# Nanobody mutations against a helix-turn-helix protein

The target is a helix-turn-helix type 11 domain-containing protein from Cytophagales.

Target sequence: MSKAMGGLKYFERTKYLLELIEKERTGRPRELAHKLNVSERTIYRIIEELRIHSTNEITFSEEKKSYIFK

Starting nanobody, numbered sequentially: EVQLLESGGGEVQPGGSLRLSCAASGFTVSDNFMSWYRQAPGKQREWVSTIYGSYFKTYAESVKGRFTISRDNAKNTLYLQMSSLRAEDTAVYYCAKSRVVFGGGLVIVPEYWGQGTLVTVKP

Modelled complex:
């Protein structure tokens, strides 16, 4: 459960990430880390957690330079 | 004011199907994580499924392959298509507007939910 003021920013991050993946505009992991203001290691963790949960496969597209739903 | 109204529950034979609906008002379904939960007699309410956007759908292990979450943005309505129903699926089903946070794992937190709709799978 999130803290009052600080927690609101964390749950919006998940929405923003899923929207970027859907629009195929995440960029590479380093670029995505900058967009979300987290470390690159955090990007890999979040993507893996989303992959575990998502029924639609999440993959990295070299053509799009983005994570995408497949 | 946020309101969620579930419908579509009823009695069904084992192996049967039902589609649950959840009409939402006071917010836009397409802009939010939406979830289904259920509460069987004598048990705690448990998470069933969550949807965000066009592609992110996730399910509890106990219902994978049998239940499908979906939405109709024009009607601002969430659905749960249930198939291959079993006695253990008997429960009151709740629609929820949820938050999803990342803190050591993905955590789905219900924010608002409706009054529920009863699904009974006959023995």
């Amino acid at each position: 459960m999130s803290k009052a003021m600080g927690g609101l920013k964390y749950f919006e991050r998940t929405k923003y990430l899923l929207e970027l993946i859907e629009k195929e505009r995440t960029g590479r992991p380093r670029e995505l880390a900058h967009k979300l203001n987290v470390s690159e290691r955090t990007i890999y963790r979040i993507i893996e957690e989303l992959r575990i949960h998502s029924t639609n496969e999440i993959t990295f597209s070299e053509e799009k330079k983005s994570y995408i739903f497949k | 004011e946020v309101q969620l109204l579930e419908s579509g529950g009823g009695e069904v034979q084992p192996g049967g199907s039902l589609r649950l609906s959840c009409a939402a008002s006071g917010f836009t379904v397409s802009d939010n994580f939406m979830s289904w939960y259920r509460q069987a007699p004598g048990k705690q309410r448990e998470w069933v499924s969550t949807i965000y956007g066009s592609y992110f759908k996730t399910y509890a292990e106990s219902v994978k392959g049998r239940f499908t979450i979906s939405r109709d943005n024009a009607k601002n309505t969430l659905y749960l298509q249930m198939s291959s129903l079993r006695a253990e699926d008997t429960a009151v089903y709740y629609c929820a507007k949820s938050r999803v946070v990342f803190g050591g794992g993905l955590v789905i937190v219900p924010e608002y939910w409706g009054q529920g709709t009863l699904v009974t799978v006959k023995p």

None of these binders has been made or tested, and all structures and outcomes are predictions.

## Step 1: Y52->R

Q: Does Y52->R in CDR2 reduce binding?

A: Yes, predicted binding falls sharply, so the start remains the running best. Y52 lies against target K15, L18 and E19 and hydrogen-bonds to E19. Arginine forms a salt bridge with E19 but brings positive charge close to K15, which probably costs more than the bridge repays.

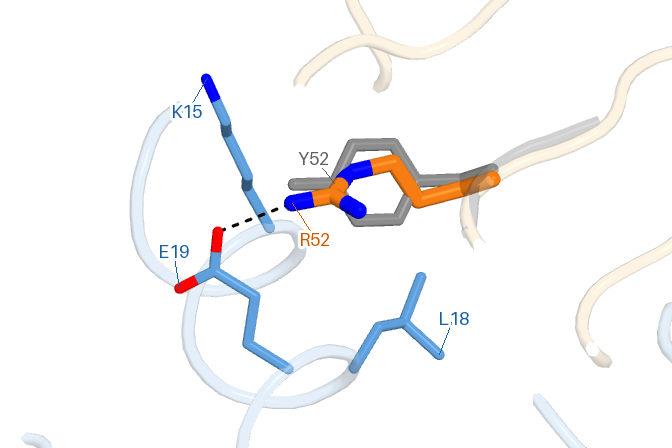
Y52->R, with the old side chain gray, the new one orange, and target K15, L18 and E19 blue. Throughout, dashed lines are the polar contacts of just the one model drawn; the text counts only contacts that most of the models share.

## Step 2: S54->K, T58->S, G103->D

Q: Could S54->K and T58->S in CDR2, with G103->D in CDR3, boost affinity?

A: Yes, predicted binding improves, making this the running best. K54 rests against target E22, where serine made hydrogen bonds. S58 keeps the bond to the backbone of target H53 and adds one to its side chain. Position 103 has no stable contact before or after. No single mutation can be credited.

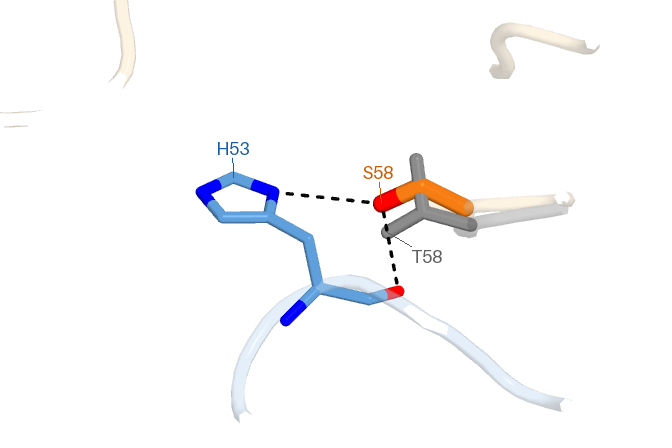
T58->S beside target H53.

## Step 3: V101->R

Q: With V101->R in CDR3, does the binder become less sticky?

A: No, it is predicted to be about equally sticky, and V101 stays. Arginine keeps valine's contact with target F11 and also reaches Y10, without evident benefit.

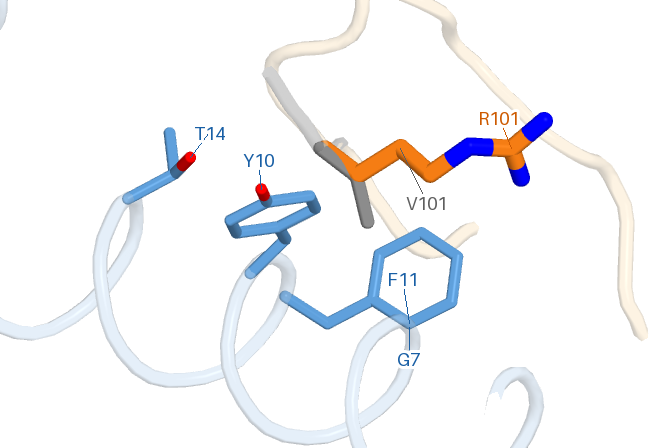
V101->R near target Y10, F11 and T14.

## Step 4: D31->I

Q: Does D31->I in CDR1 reduce binding?

A: No, modelled binding holds, and D31 is retained. Both residues bond to target K15 through their backbone, which may explain why the side chain matters little.

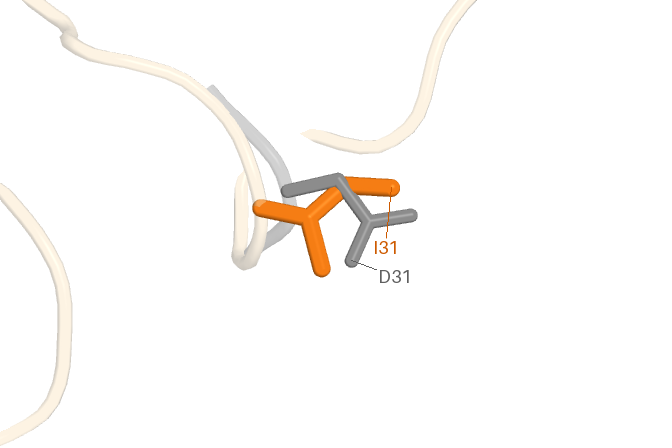
D31->I, with no target residue near enough to show.

## Step 5: N32->E, K57->H, V100->R

Q: Could N32->E, K57->H and V100->R, one in each CDR, boost affinity?

A: No, predicted binding drops steeply, and all are discarded. In the running best, these positions hydrogen-bond to target K15, T55 and T14 respectively. A long, charged arginine may fit poorly where V100 meets T14, but the variant cannot be placed reliably, so the cause is unresolved.

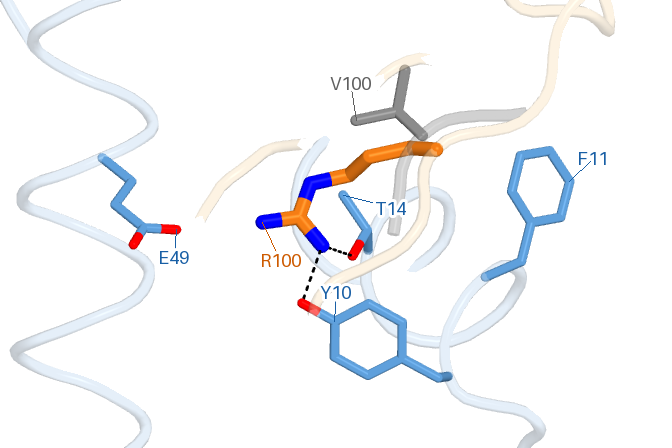
V100->R with target Y10, F11, T14 and E49.

## Step 6: S58->T

Q: With S58->T, does the binder lose stickiness?

A: No, it is computed to be about as sticky, and S58 stays. Threonine's hydroxyl here makes the same bonds to target H53. The gain in step 2 therefore probably comes from K54, D103 or both.

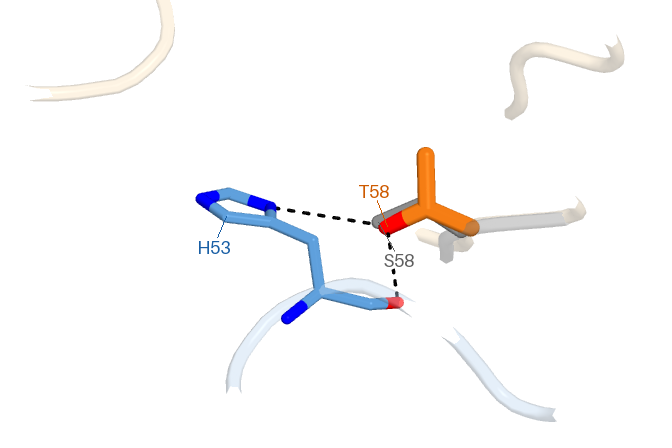
S58->T beside target H53.

## Step 7: F33->T, L106->K

Q: Do F33->T in CDR1 and L106->K in CDR3 reduce binding?

A: Yes, predicted binding is far weaker, and neither is kept. F33 covers target T14, K15 and L18, while L106 nestles against target E49, L50 and H53. No dependable bound arrangement emerges for the variant, plausibly because both helical patches lose a hydrophobic partner.

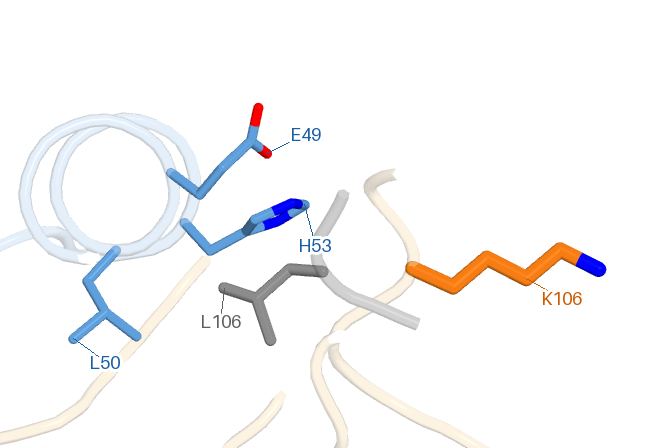
L106->K with target E49, L50 and H53.

## Step 8: R99->I

Q: Could R99->I in CDR3 boost affinity?

A: Yes, binding is expected to rise, and I99 joins the running best. Arginine lies against target F11, whereas isoleucine only grazes it, so the contacts do not explain the gain. An uncharged side chain may simply suit this aromatic neighbor better.

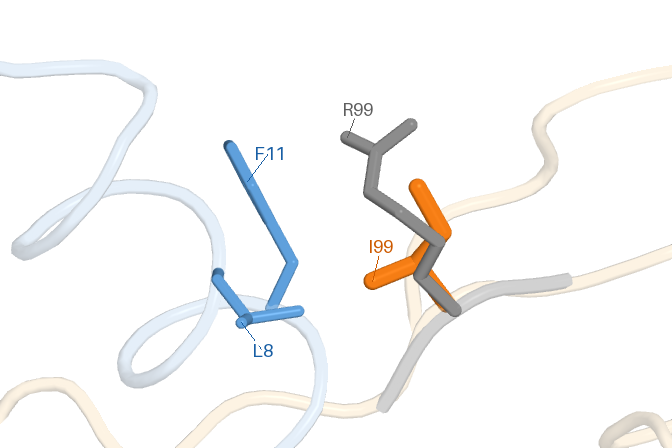
R99->I near target L8 and F11.

## Step 9: S58->H, L106->Y

Q: With S58->H and L106->Y, is the binder less sticky?

A: Yes, it is predicted to be much less sticky, and both are dropped. H58 still touches target H53 but loses serine's hydrogen bonds. Y106 also meets H53, yet gives up leucine's contact with target L50 and backbone bond to E49. Either ring may be too bulky.

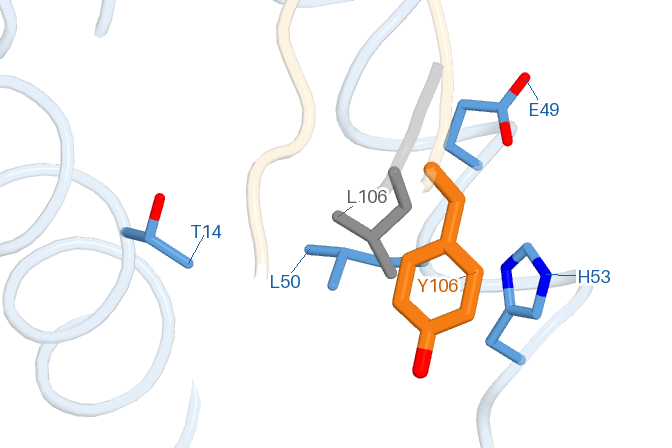
L106->Y with target T14, E49, L50 and H53.

## Step 10: K57->R, G105->Y

Q: Do K57->R in CDR2 and G105->Y in CDR3 reduce binding?

A: No, they increase predicted binding, and both enter the running best. R57 preserves the backbone bonds to target T55. Y105 lies against target E49, which glycine hardly reaches, and binder G104 gains a backbone bond to target R45. These added contacts may help, though neither mutation is tried alone.

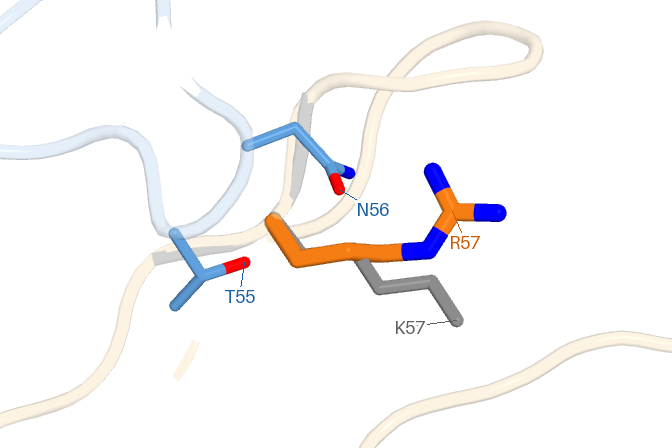
K57->R beside target T55 and N56.

## Step 11: S58->Q, V100->N, F102->Y

Q: Could S58->Q, V100->N and F102->Y strengthen binding?

A: No, computed binding falls sharply, leaving the running best unchanged. Q58 loses the hydrogen bonds to target H53, and N100 bonds to target T14 without valine's packing. In CDR3, F102 sits against target T42, R45, I46 and E49, whereas Y102 merely brushes Y10. New contacts elsewhere, including a salt bridge from binder D103 to target R13, apparently cannot compensate.

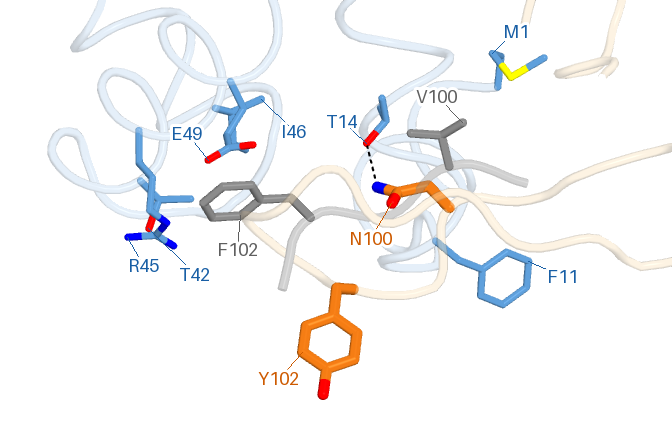
F102->Y and V100->N with target F11, T14, T42, R45, I46 and E49.

## Step 12: Y55->H, S58->E, L106->P

Q: With Y55->H, S58->E and L106->P, does stickiness decline?

A: Yes, predicted stickiness declines greatly, and none is kept. Y55 in CDR2 normally contacts target E22 and F69, and S58 bonds to target H53. Proline could distort the backbone through which L106 bonds to target E49, but there is no trustworthy model of this complex to check.

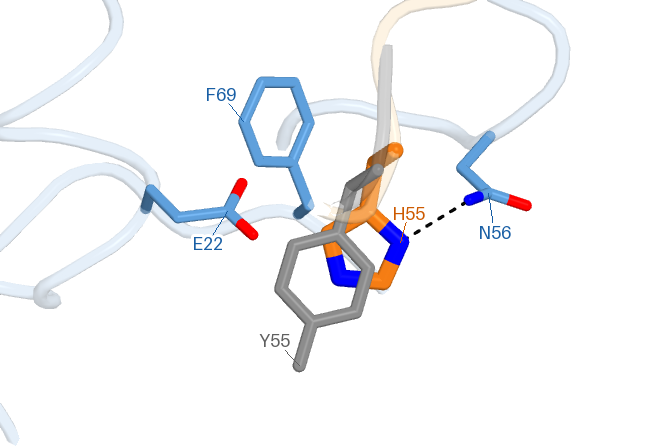
Y55->H with target E22, N56 and F69.

## Step 13: Y52->F, K54->E, F102->Y

Q: Do Y52->F, K54->E and F102->Y reduce binding?

A: No, predicted binding holds, and the running best stands. F52 keeps the packing against target K15, L18 and E19 without the hydrogen bond, suggesting that the ring matters more than the hydroxyl. E54 keeps a backbone bond to target E22 despite their like charges. Y102 here stays against target R45, I46 and E49, so it is unlikely to explain step 11 alone.

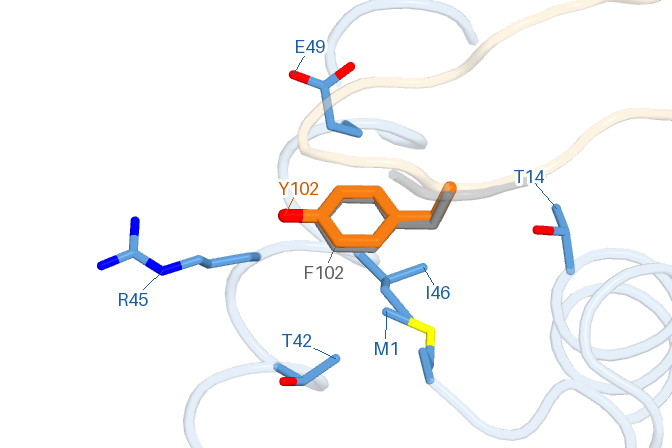
F102->Y with target T42, R45, I46 and E49.

## Step 14: N32->W, F56->A, L106->T

Q: Could N32->W, F56->A and L106->T boost affinity?

A: No, expected affinity is far lower, and all are discarded. N32 scarcely reaches target K15, but F56 in CDR2 contacts target L18, H53 and S54, and L106 also meets H53. Shrinking both hydrophobic residues may undermine that patch, although the variant's placement is too uncertain to tell.

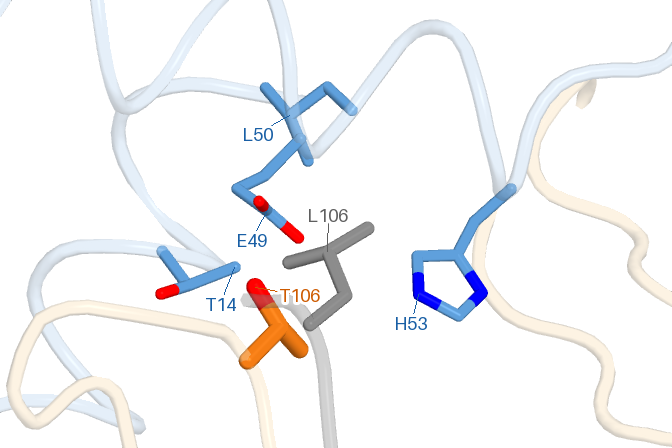
L106->T with target T14, E49, L50 and H53.

## Step 15: I99->V

Q: With I99->V, does the binder become less sticky?

A: No, modelled stickiness is about equal, and I99 stays. In the running best, isoleucine now rests against target F11, while valine only skims it. Close packing here seems unnecessary.

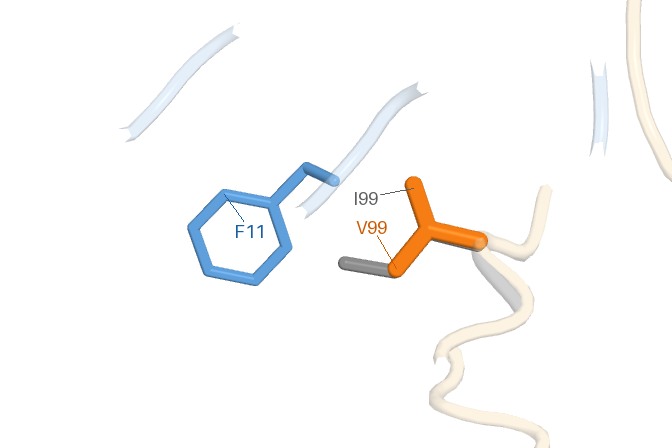
I99->V beside target F11.

## Step 16: G104->I, Y105->F

Q: Do G104->I and Y105->F in CDR3 reduce binding?

A: Yes, they reduce predicted binding, and neither is kept. F105 contacts target E49 as tyrosine does, but I104 loses glycine's backbone bond to target R45. A branched residue may restrict the loop's shape.

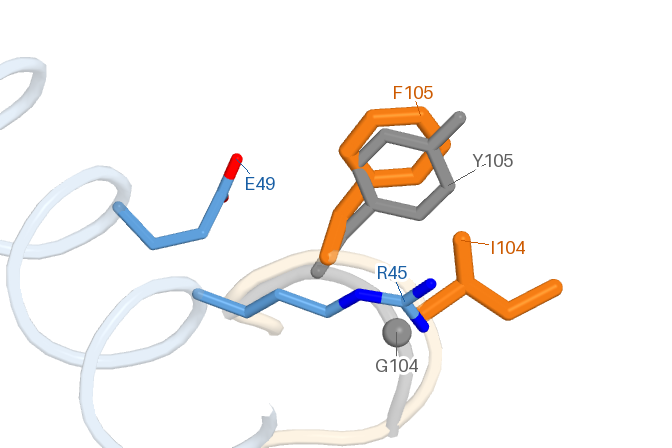
G104->I and Y105->F with target R45 and E49.

## Step 17: V101->S, G104->Y

Q: Could V101->S and G104->Y boost affinity?

A: No, computed affinity falls, and both are dropped. S101 makes only glancing contact with target Y10 and F11, where valine packs. Y104 keeps the backbone bond to target R45. Lost hydrophobic contact, lost glycine flexibility or both could be responsible.

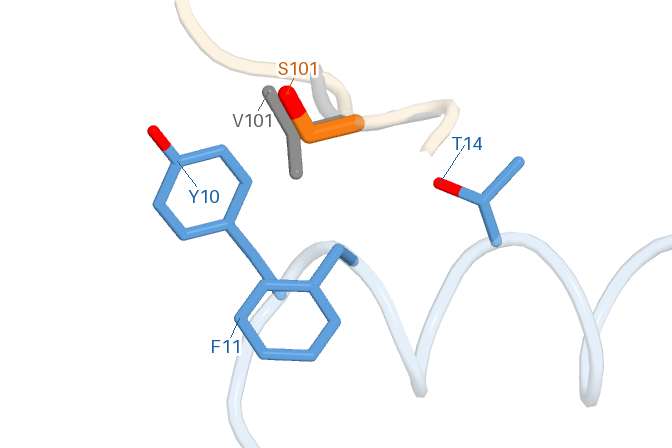
V101->S with target Y10, F11 and T14.

## Step 18: S58->L

Q: With S58->L, is the binder less sticky?

A: Yes, it is predicted to be far less sticky, so S58 stays. Leucine touches target H53 and S54 but cannot make serine's hydrogen bonds, and binder F56 loses contact with both residues. This lone mutation suggests that position 58 needs a small hydroxyl side chain, consistent with the other variants there.

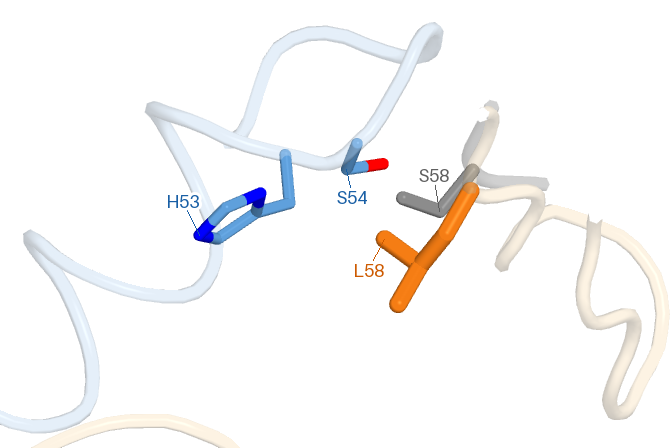
S58->L beside target H53 and S54.

## Step 19: R57->K, D103->G

Q: Do R57->K and D103->G reduce binding?

A: Yes, predicted binding weakens, so R57 and D103 remain. K57 keeps the backbone bonds to target T55. In the running best, D103 now forms a salt bridge with target K3. Glycine removes it, and binder G104 loses its bond to target R45. These losses may explain the decline, though position 57 could contribute.

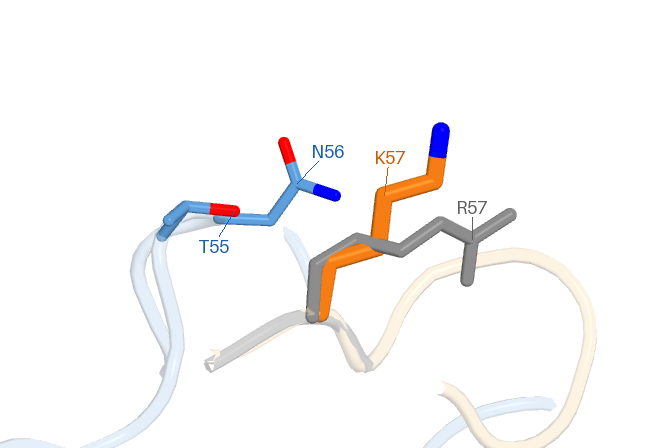
R57->K beside target T55 and N56.

## The overall best design

The design from step 10 is the overall best, with far better predicted binding than the start. It carries S54->K, K57->R, T58->S, R99->I, G103->D and G105->Y.

Final sequence: EVQLLESGGGEVQPGGSLRLSCAASGFTVSDNFMSWYRQAPGKQREWVSTIYGKYFRSYAESVKGRFTISRDNAKNTLYLQMSSLRAEDTAVYYCAKSIVVFDGYLVIVPEYWGQGTLVTVKP

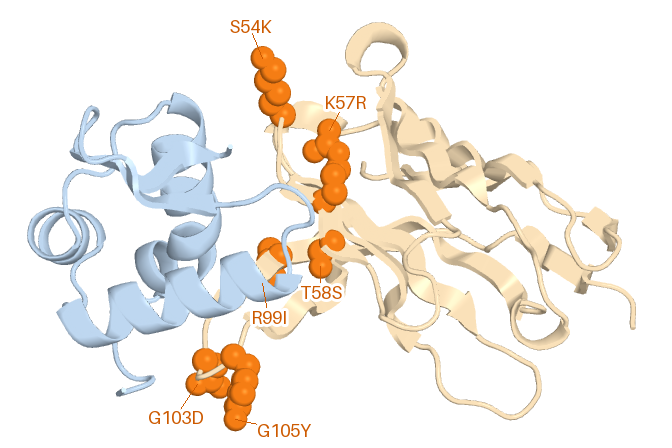
The final complex, with the target pale blue, the binder pale orange and side chains that differ from the start as orange spheres.

## What this target wants

The predictions favor hydrophobic cover for the target's helices. Binder rings at 33, 52 and 56 surround target L18, another at 102 meets target R45 and I46, and L106 sits against target L50 and H53. Nonpolar residues at binder 99 to 101 suit target Y10, F11 and T14, although 101 tolerates arginine.

The clearest polar preference is serine or threonine at binder 58, bonding to target H53. The favored design also pairs binder Y55, R57, D103, G104 and Y105 with target E22, T55, K3, R45 and E49 respectively, though that evidence comes from combined mutations.

The predictions argue against arginine at binder 52 or 99 and larger residues at 58. Replacing G104 or L106 also looks risky, although neither is changed alone.